# Shaping an antibody interface against CcmL

The target is the carbon dioxide concentrating mechanism protein CcmL from Eubacteriales.

Target sequence: MLLGQVAGKVWATKKSPALTGQAFLTVRVGERLLVCADCVGAGEGETVLVATGGAARVAAGAELPIDAAIVGILDES

Starting antibody Fv, numbered sequentially along each chain: VH: EVQLVESGGGLVKPGGSLKLSCAASGFTFSEYWMSWVRQSPEKRLEWVAEVTAYANNTYYPDTLTGRFTISRDNAKNTLYLEMTSLRSEDTAMYYCASSDDTEDYWGQGTLVTVSA VL: DIVMTQSPSSLAVSVGEKVTMSCRSSQSSKYSSLLLLLIAWFQQKPGQSPKMLIYWGSIRASGVPDRFTGSGSGTDFTLTISSVQAEDLAVYYCKQDFSSYTFGGGTKLEIK

Backbone model:
Amino acid sequence: MLLGQVAGKVWATKKSPALTGQAFLTVRVGERLLVCADCVGAGEGETVLVATGGAARVAAGAELPIDAAIVGILDES
Amino acid sequence: EVQLVESGGGLVKPGGSLKLSCAASGFTFSEYWMSWVRQSPEKRLEWVAEVTAYANNTYYPDTLTGRFTISRDNAKNTLYLEMTSLRSEDTAMYYCASSDDTEDYWGQGTLVTVSA
Amino acid sequence: DIVMTQSPSSLAVSVGEKVTMSCRSSQSSKYSSLLLLLIAWFQQKPGQSPKMLIYWGSIRASGVPDRFTGSGSGTDFTLTISSVQAEDLAVYYCKQDFSSYTFGGGTKLEIK
């Protein structure tokens, strides 16, 4: 599981049919930039938990061709 | 049965280059993030490279950026690591591994020795 | 970046004893309630490659006996073996996933 900050929205003029209806956000994890399925309604600048690989597909949908999913929004303690 | 079999290790002089391969079988290779992890003679583990499954994004620690290149060929179920400008501190056992959050597969490693 | 410090570096115990080993992150405590989710534990038996025991701080990987327990709070994390078996002879590594993957230096467990 990774910890990062939402950097922006993903806007596409064309999508594969498998991705229709799924919201995607970019998340910065250190110097990495990941495209994540948004499972929680995260907003830009928020700190988030990211599930990767198979865990991302469990969270967002088993049939989705995705690498990562946002599964939590963090408040500062 | 899941198998990851590394190859391409050996003895190389400082400043040299080496390309490692990892043949995968027994699982859907194209769905897994894949990594290279090395273990020094002192038994320290260090992550050295990662590639995602679908976006084919690559990641490296800052100390190795520019010297190591990870790539994958999903049609051949093969992971690669290109190493350049090798130094004595790169001497290690290099493991091919899947990098899923909840499940891991590891090969048995290939030994890289960098010595004059 | 992050340093993961494991203690003890080694220990020796008899079969049936309880073992506790620790891992400390140099990560800021800013997110202290959730840092545990970034922690994984690995076992490496002699002559073998590493294998994940615990992910997300406390969840056992498939096939891992329930004598293995991961826990922690803040920047301090613990692996516990409730009743050590002979086959538990290994080096145990923690790893924190944050901006990069950082392994601890390992704890070597020996069986008397």
């Amino acid at each position: 599981m990774l910890l990062g900050q939402v950097a922006g929205k993903v806007w596409a003029t064309k999508k594969s049919p498998a991705l229709t209806g799924q919201a995607f956000l970019t998340v910065r994890v250190g110097e990495r930039l990941l495209v994540c399925a948004d499972c929680v309604g995260a907003g830009e600048g928020e700190t988030v938990l990211v599930a990767t690989g198979g865990a991302a597909r469990v969270a967002a949908g088993a049939e989705l061709p995705i690498d990562a999913a946002i599964v939590g929004i963090l408040d500062e303690s | 049965e899941v198998q990851l079999v590394e190859s391409g290790g050996g003895l190389v002089k400082p400043g040299g280059s080496l390309k490692l391969s990892c043949a995968a079988s027994g699982f859907t290779f194209s769905e897994y993030w894949m990594s290279w992890v090395r273990q020094s003679p002192e038994k320290r583990l260090e992550w050295v490279a990662e590639v995602t499954a679908y976006a084919n994004n690559t990641y490296y620690p800052d100390t190795l950026t520019g010297r190591f290149t990870i790539s994958r060929d999903n049609a051949k179920n093969t992971l690669y690591l290109e190493m350049t400008s090798l130094r004595s501190e790169d001497t290690a056992m290099y493991y091919c591994a899947s990098s899923d959050d909840t499940e891991d597969y590891w090969g048995q490693g290939t030994l890289v020795t960098v010595s004059a | 970046d992050i340093v993961m410090t494991q203690s003890p570096s080694s220990l020796a115990v008899s079969v049936g004893e309880k073992v506790t080993m620790s891992c400390r992150s140099s990560q800021s405590s800013k997110y202290s309630s959730l840092l545990l989710l970034l922690i994984a534990w690995f076992q490496q038996k002699p002559g073998q490659s590493p294998k994940m025991l615990i992910y997300w701080g406390s969840i056992r990987a498939s096939g891992v006996p329930d004598r293995f327990t991961g826990s922690g709070s803040g920047t301090d994390f613990t692996l516990t073996i409730s009743s050590v078996q002979a086959e538990d002879l290994a080096v145990y590594y923690c790893k924190q996933d944050f901006s990069s993957y950082t392994f601890g230096g390992g704890t070597k467990l020996e069986i008397k």

All structures and effects on binding described here are computed, not measured.

## Contacts around CcmL Met1, Arg32 and Asp67

Round 1: What does VH E50D+A53N+D101Y do? Glu50 forms a salt bridge with target Arg32, the Ala53 backbone hydrogen-bonds to target Asp67, and Asp101 hydrogen-bonds to target Met1 and Thr52.

Result: Predicted binding is greatly reduced, so the starting design remains the parent. No reliable pose emerges, but shortening Glu50 may strain its salt bridge, and tyrosine may crowd Asp101's site.

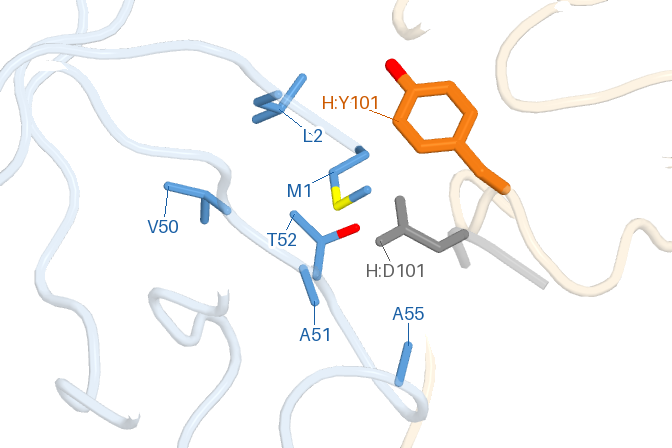
VH D101Y near target Met1 and Thr52, with the old side chain gray, the new one orange and target residues blue. Dashes in these pictures mark polar contacts in a single prediction; the text follows the consensus of the predictions, so the two can differ.

Round 2: How does VL Y31S+W56M fare? Tyr31 rests on target Leu3 and Thr47, and Trp56 on target Met1 and Ala55.

Result: The pair is predicted to be strongly deleterious. The pose is uncertain, though losing aromatic cover over mostly nonpolar residues is a plausible cause.

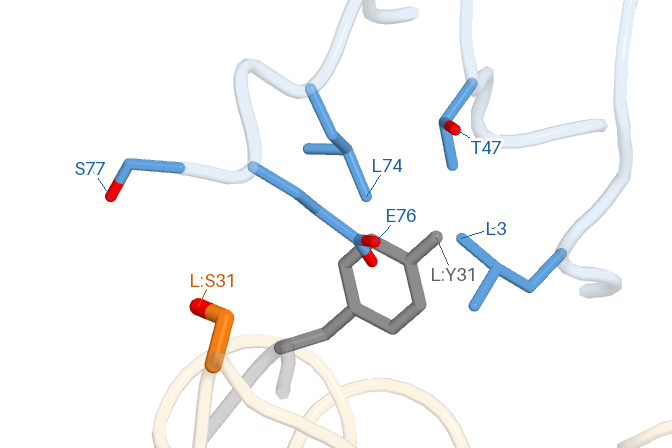
VL Y31S near target Leu3, Thr47 and Leu74.

Round 3: What about VH W33K+Y59Q? Trp33 contacts target Leu34 and Thr52 and hydrogen-bonds to Asp67, while Tyr59 lies against target Arg32 and Leu34.

Result: Predicted binding is reduced, with no dependable structure. Flexible polar side chains probably replace the rings' packing poorly.

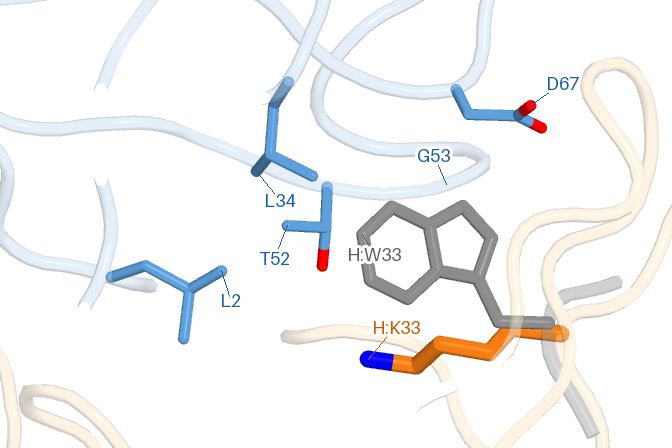
VH W33K near target Leu34, Thr52 and Asp67.

Round 4: What follows from VH Y54F + VL Y101N? Tyr54 lies along target Pro65, Ile66 and Asp67, and Tyr101 against target Leu2 and Arg32.

Result: These substitutions are predicted to destabilize the complex severely. Losing the VL ring is the larger chemical change and may matter more, but no trustworthy pose confirms this.

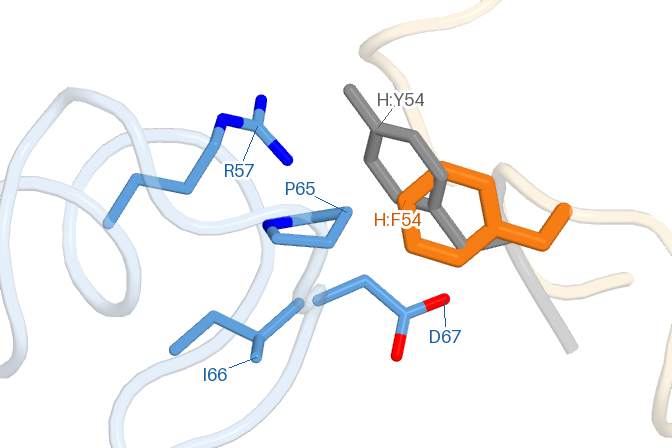
VH Y54F near target Pro65, Ile66 and Asp67.

## The CDR3 loops

Round 5: How does VH D100L+D101M affect the complex? Asp100 hydrogen-bonds to the target backbone at Gly54, and Asp101 at Met1 and Thr52.

Result: Predicted binding is sharply reduced. The variant cannot be placed reliably, but neither new side chain can reproduce a carboxylate's hydrogen bonds, which likely explains the loss.

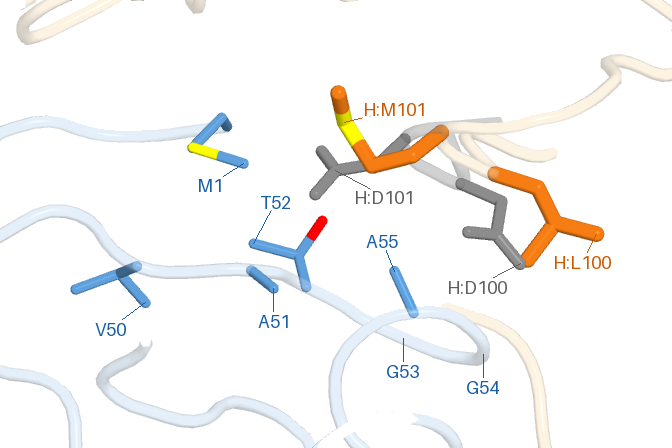
VH D100L+D101M laid onto the parent's pose, near target Met1, Thr52 and Gly54.

Round 6: What happens with VH D101N + VL F98M? Besides its bonds to the target backbone, Asp101 engages the hydroxyl of target Thr52. Phe98 leans on target Leu3.

Result: The combination is predicted to be deleterious, and its geometry is unresolved. Every variant replacing Asp101 has lost ground, hinting that its charge matters, although none changes it alone.

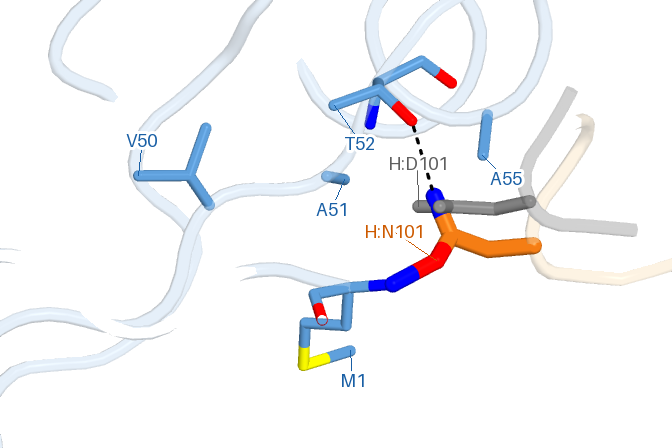
VH D101N near target Met1 and Thr52.

## CDR-H2 and the light-chain loops

Round 7: What does VH Y54F + VL S99G do? Tyr54 covers target Pro65 through Asp67, while Ser99 only grazes target Val29, Gly30 and Arg32.

Result: Predicted binding is greatly reduced, without a reliable pose. The parent's contacts do not explain this, though glycine might loosen CDR-L3.

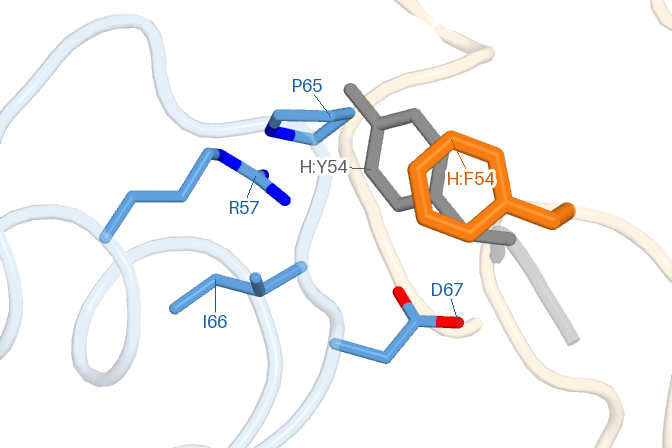
VH Y54F near target Arg57, Pro65 and Asp67.

Round 8: And VH Y54F+A55L? Tyr54 and Ala55 both hydrogen-bond to target Asp67 through their backbones.

Result: Predicted binding is improved, and this variant becomes the parent. Both backbone bonds survive, Phe54 also contacts target Arg57, and Leu55 reaches target Val35. VH Tyr59 gains a hydrogen bond to the target's Leu33 backbone, while VH Trp33 loses its bond to the Asp67 side chain.

The hydrophobic contact with Val35 may drive the gain, although neither substitution is isolated. Since Phe54 is tolerated here, the VL substitutions look likelier to have caused the losses in rounds 4 and 7.

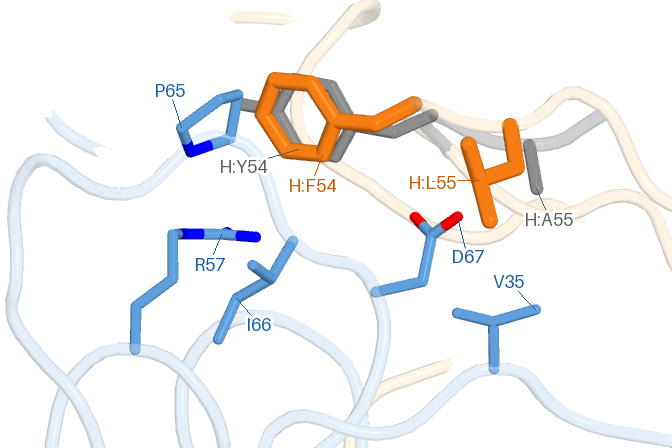
VH Y54F+A55L near target Val35, Arg57, Pro65 and Asp67.

Round 9: How does VL L38W+S99T+Y101F compare? Leu38 sits on target Met1, Leu2 and Leu3. Ser99 brushes target Arg32, to which Tyr101 hydrogen-bonds.

Result: The set is predicted to destabilize the complex. Trp38 adds contact with target Leu49 and a hydrogen bond to the Met1 backbone, and the Thr99 backbone bonds to target Arg32. Phe101 rests on Arg32 but lacks the bonding hydroxyl. That loss, or tryptophan's bulk, may outweigh the additions.

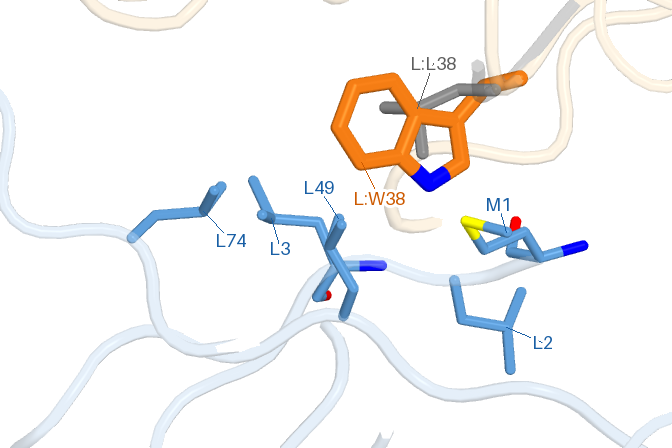
VL L38W near target Met1, Leu2, Leu3 and Leu49.

Round 10: What comes of VH T52N+L55K + VL Y101W? VH Thr52 hydrogen-bonds to target Asp67, Leu55 touches target Val35, and Tyr101 bonds to target Arg32.

Result: A strongly deleterious effect is predicted, with no settled pose. Lysine probably suits Val35 poorly, and the other substitutions may disrupt hydrogen bonds.

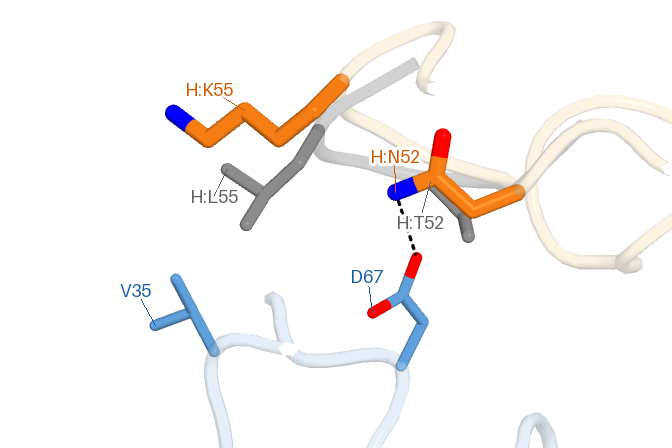
VH T52N+L55K near target Val35 and Asp67.

Round 11: What does VH E50N+F54R change? Glu50 pairs with target Arg32, and Phe54 contacts target Arg57 and Pro65 through Asp67.

Result: Predicted binding is much reduced. Asn50 makes no lasting contact, Arg54 places a positive charge beside target Arg57, and VH Leu55 leaves target Val35. Repulsion and the lost salt bridge plausibly outweigh a new bridge from VH Glu31 to target Arg57.

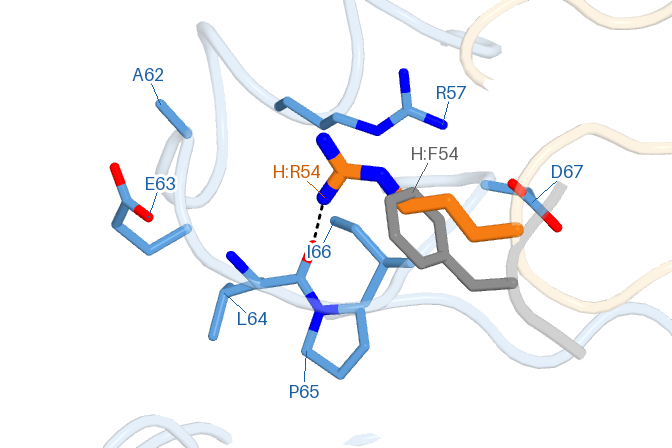
VH F54R near target Arg57, Leu64 and Pro65.

## The interface rim and CDR-L1

Round 12: How does VH N57L + VL D97N fare? Asn57 skims target Leu33, and Asp97 lies against target Leu2.

Result: The pair is predicted to be beneficial and is carried forward. Leu57 lightly touches target Leu33 and Val35, and Asn97 grazes target Met1 and Leu2, while VH Phe54 loses its contact with target Arg57. These contacts explain little, though removing a charge beside nonpolar Leu2 may help.

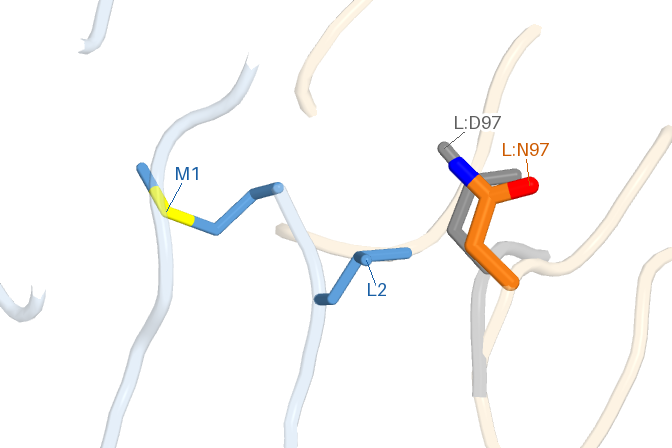
VL D97N near target Met1 and Leu2.

Round 13: What about VH N56G + VL S100T? Asn56 has no consistent target contact, and Ser100 just reaches target Arg32.

Result: Predicted binding is essentially unchanged, so the parent stays. Gly56 brushes target Asp67 and Thr100 brushes target Arg32, probably too lightly to matter.

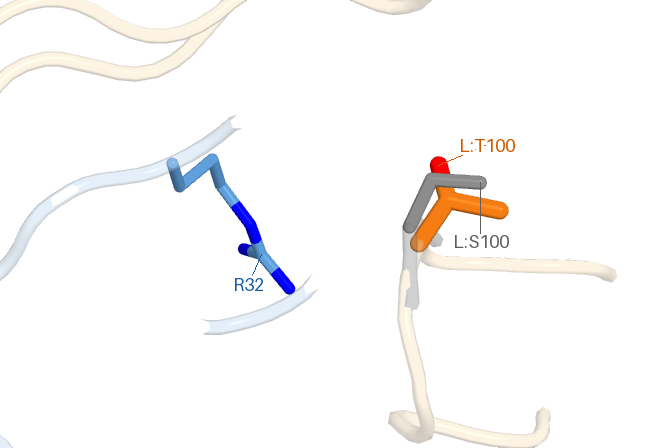
VL S100T near target Arg32.

Round 14: What is the effect of VL S32D+L34A+S100T? Ser32 makes no persistent contact, Leu34 rests on target Leu74, and Ser100 skims target Arg32.

Result: The trio is predicted to stabilize the complex and joins the parent. The substituted positions keep much the same contacts, but their neighbors change. The VL Lys30 backbone gains hydrogen bonds to target Ser77, and VL Tyr31 trades target Leu3 for Asp75. CDR-L1 may be settling against the target's C-terminus.

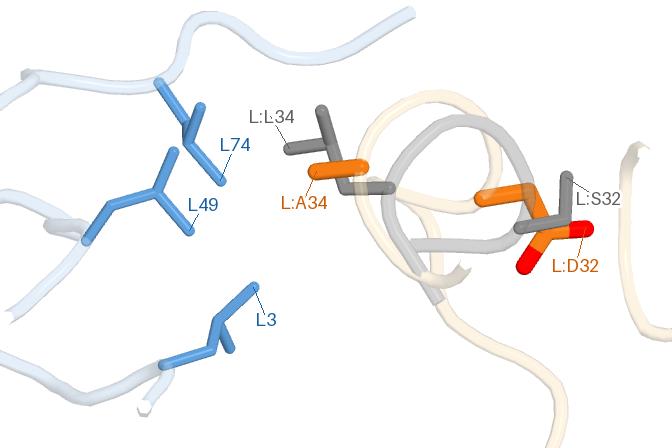
VL S32D+L34A near target Leu3, Leu49 and Leu74.

Round 15: What does VH L55F + VL Y31F+F98I do? Leu55 contacts target Val35, Tyr31 hydrogen-bonds to target Thr47 and covers Leu74 through Glu76, and the Phe98 backbone bonds to target Arg32.

Result: The set is predicted to be roughly neutral and is not kept. Phe55 extends to target Leu19 and Phe24. Phe31 retains the packing without the hydrogen bond, and Ile98 only grazes target Val29 and Arg32. Added packing may offset the lost bonds.

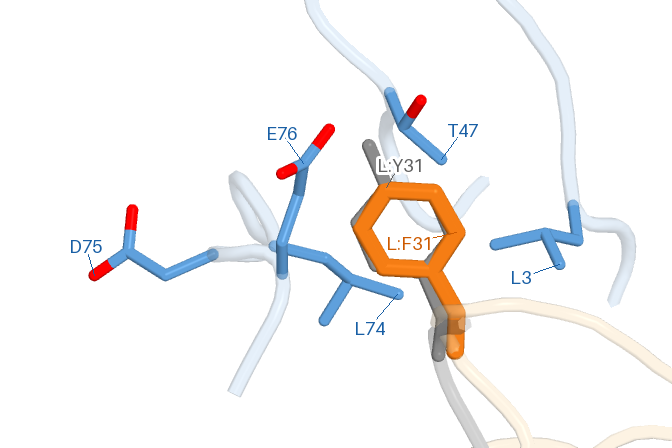
VL Y31F near target Thr47, Leu74, Asp75 and Glu76.

## The whole interface

The best design comes from round 14 and carries VH Y54F+A55L+N57L and VL S32D+L34A+D97N+S100T. Its predicted binding is greatly improved over the start, and its interface is modelled with confidence.

Final sequence: VH: EVQLVESGGGLVKPGGSLKLSCAASGFTFSEYWMSWVRQSPEKRLEWVAEVTAFLNLTYYPDTLTGRFTISRDNAKNTLYLEMTSLRSEDTAMYYCASSDDTEDYWGQGTLVTVSA VL: DIVMTQSPSSLAVSVGEKVTMSCRSSQSSKYDSALLLLIAWFQQKPGQSPKMLIYWGSIRASGVPDRFTGSGSGTDFTLTISSVQAEDLAVYYCKQNFSTYTFGGGTKLEIK

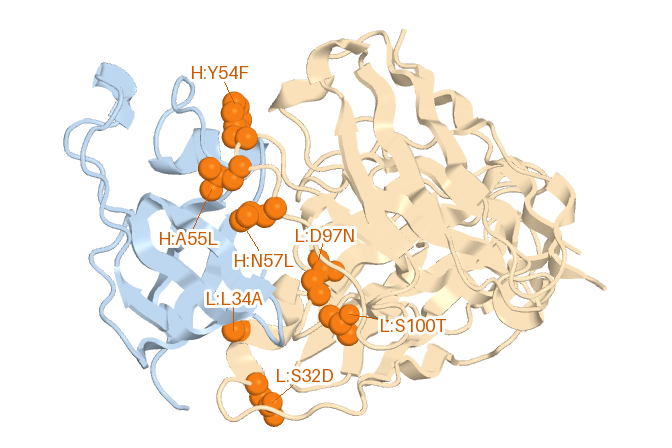
The final complex, with CcmL pale blue, the antibody pale orange and substituted side chains as orange spheres.

The predictions favor keeping the polar anchors: VH Glu50 and VL Tyr101 at target Arg32, VH Thr52 and the CDR-H2 backbone at target Asp67, and VH Asp100 and Asp101 at target Met1, Thr52 and Gly54.

Around these, they favor aromatic rings at VH 33, 54 and 59 and VL 31 and 56, a sizeable hydrophobic residue at VH 55 facing target Val35, and a CDR-L1 that brings VL Lys30 against target Glu76 and Ser77. They disfavor stripping away those rings or carboxylates and placing positive charge beside target Arg57 or Val35. Because the substitutions come in groups, each preference for a single position remains an inference.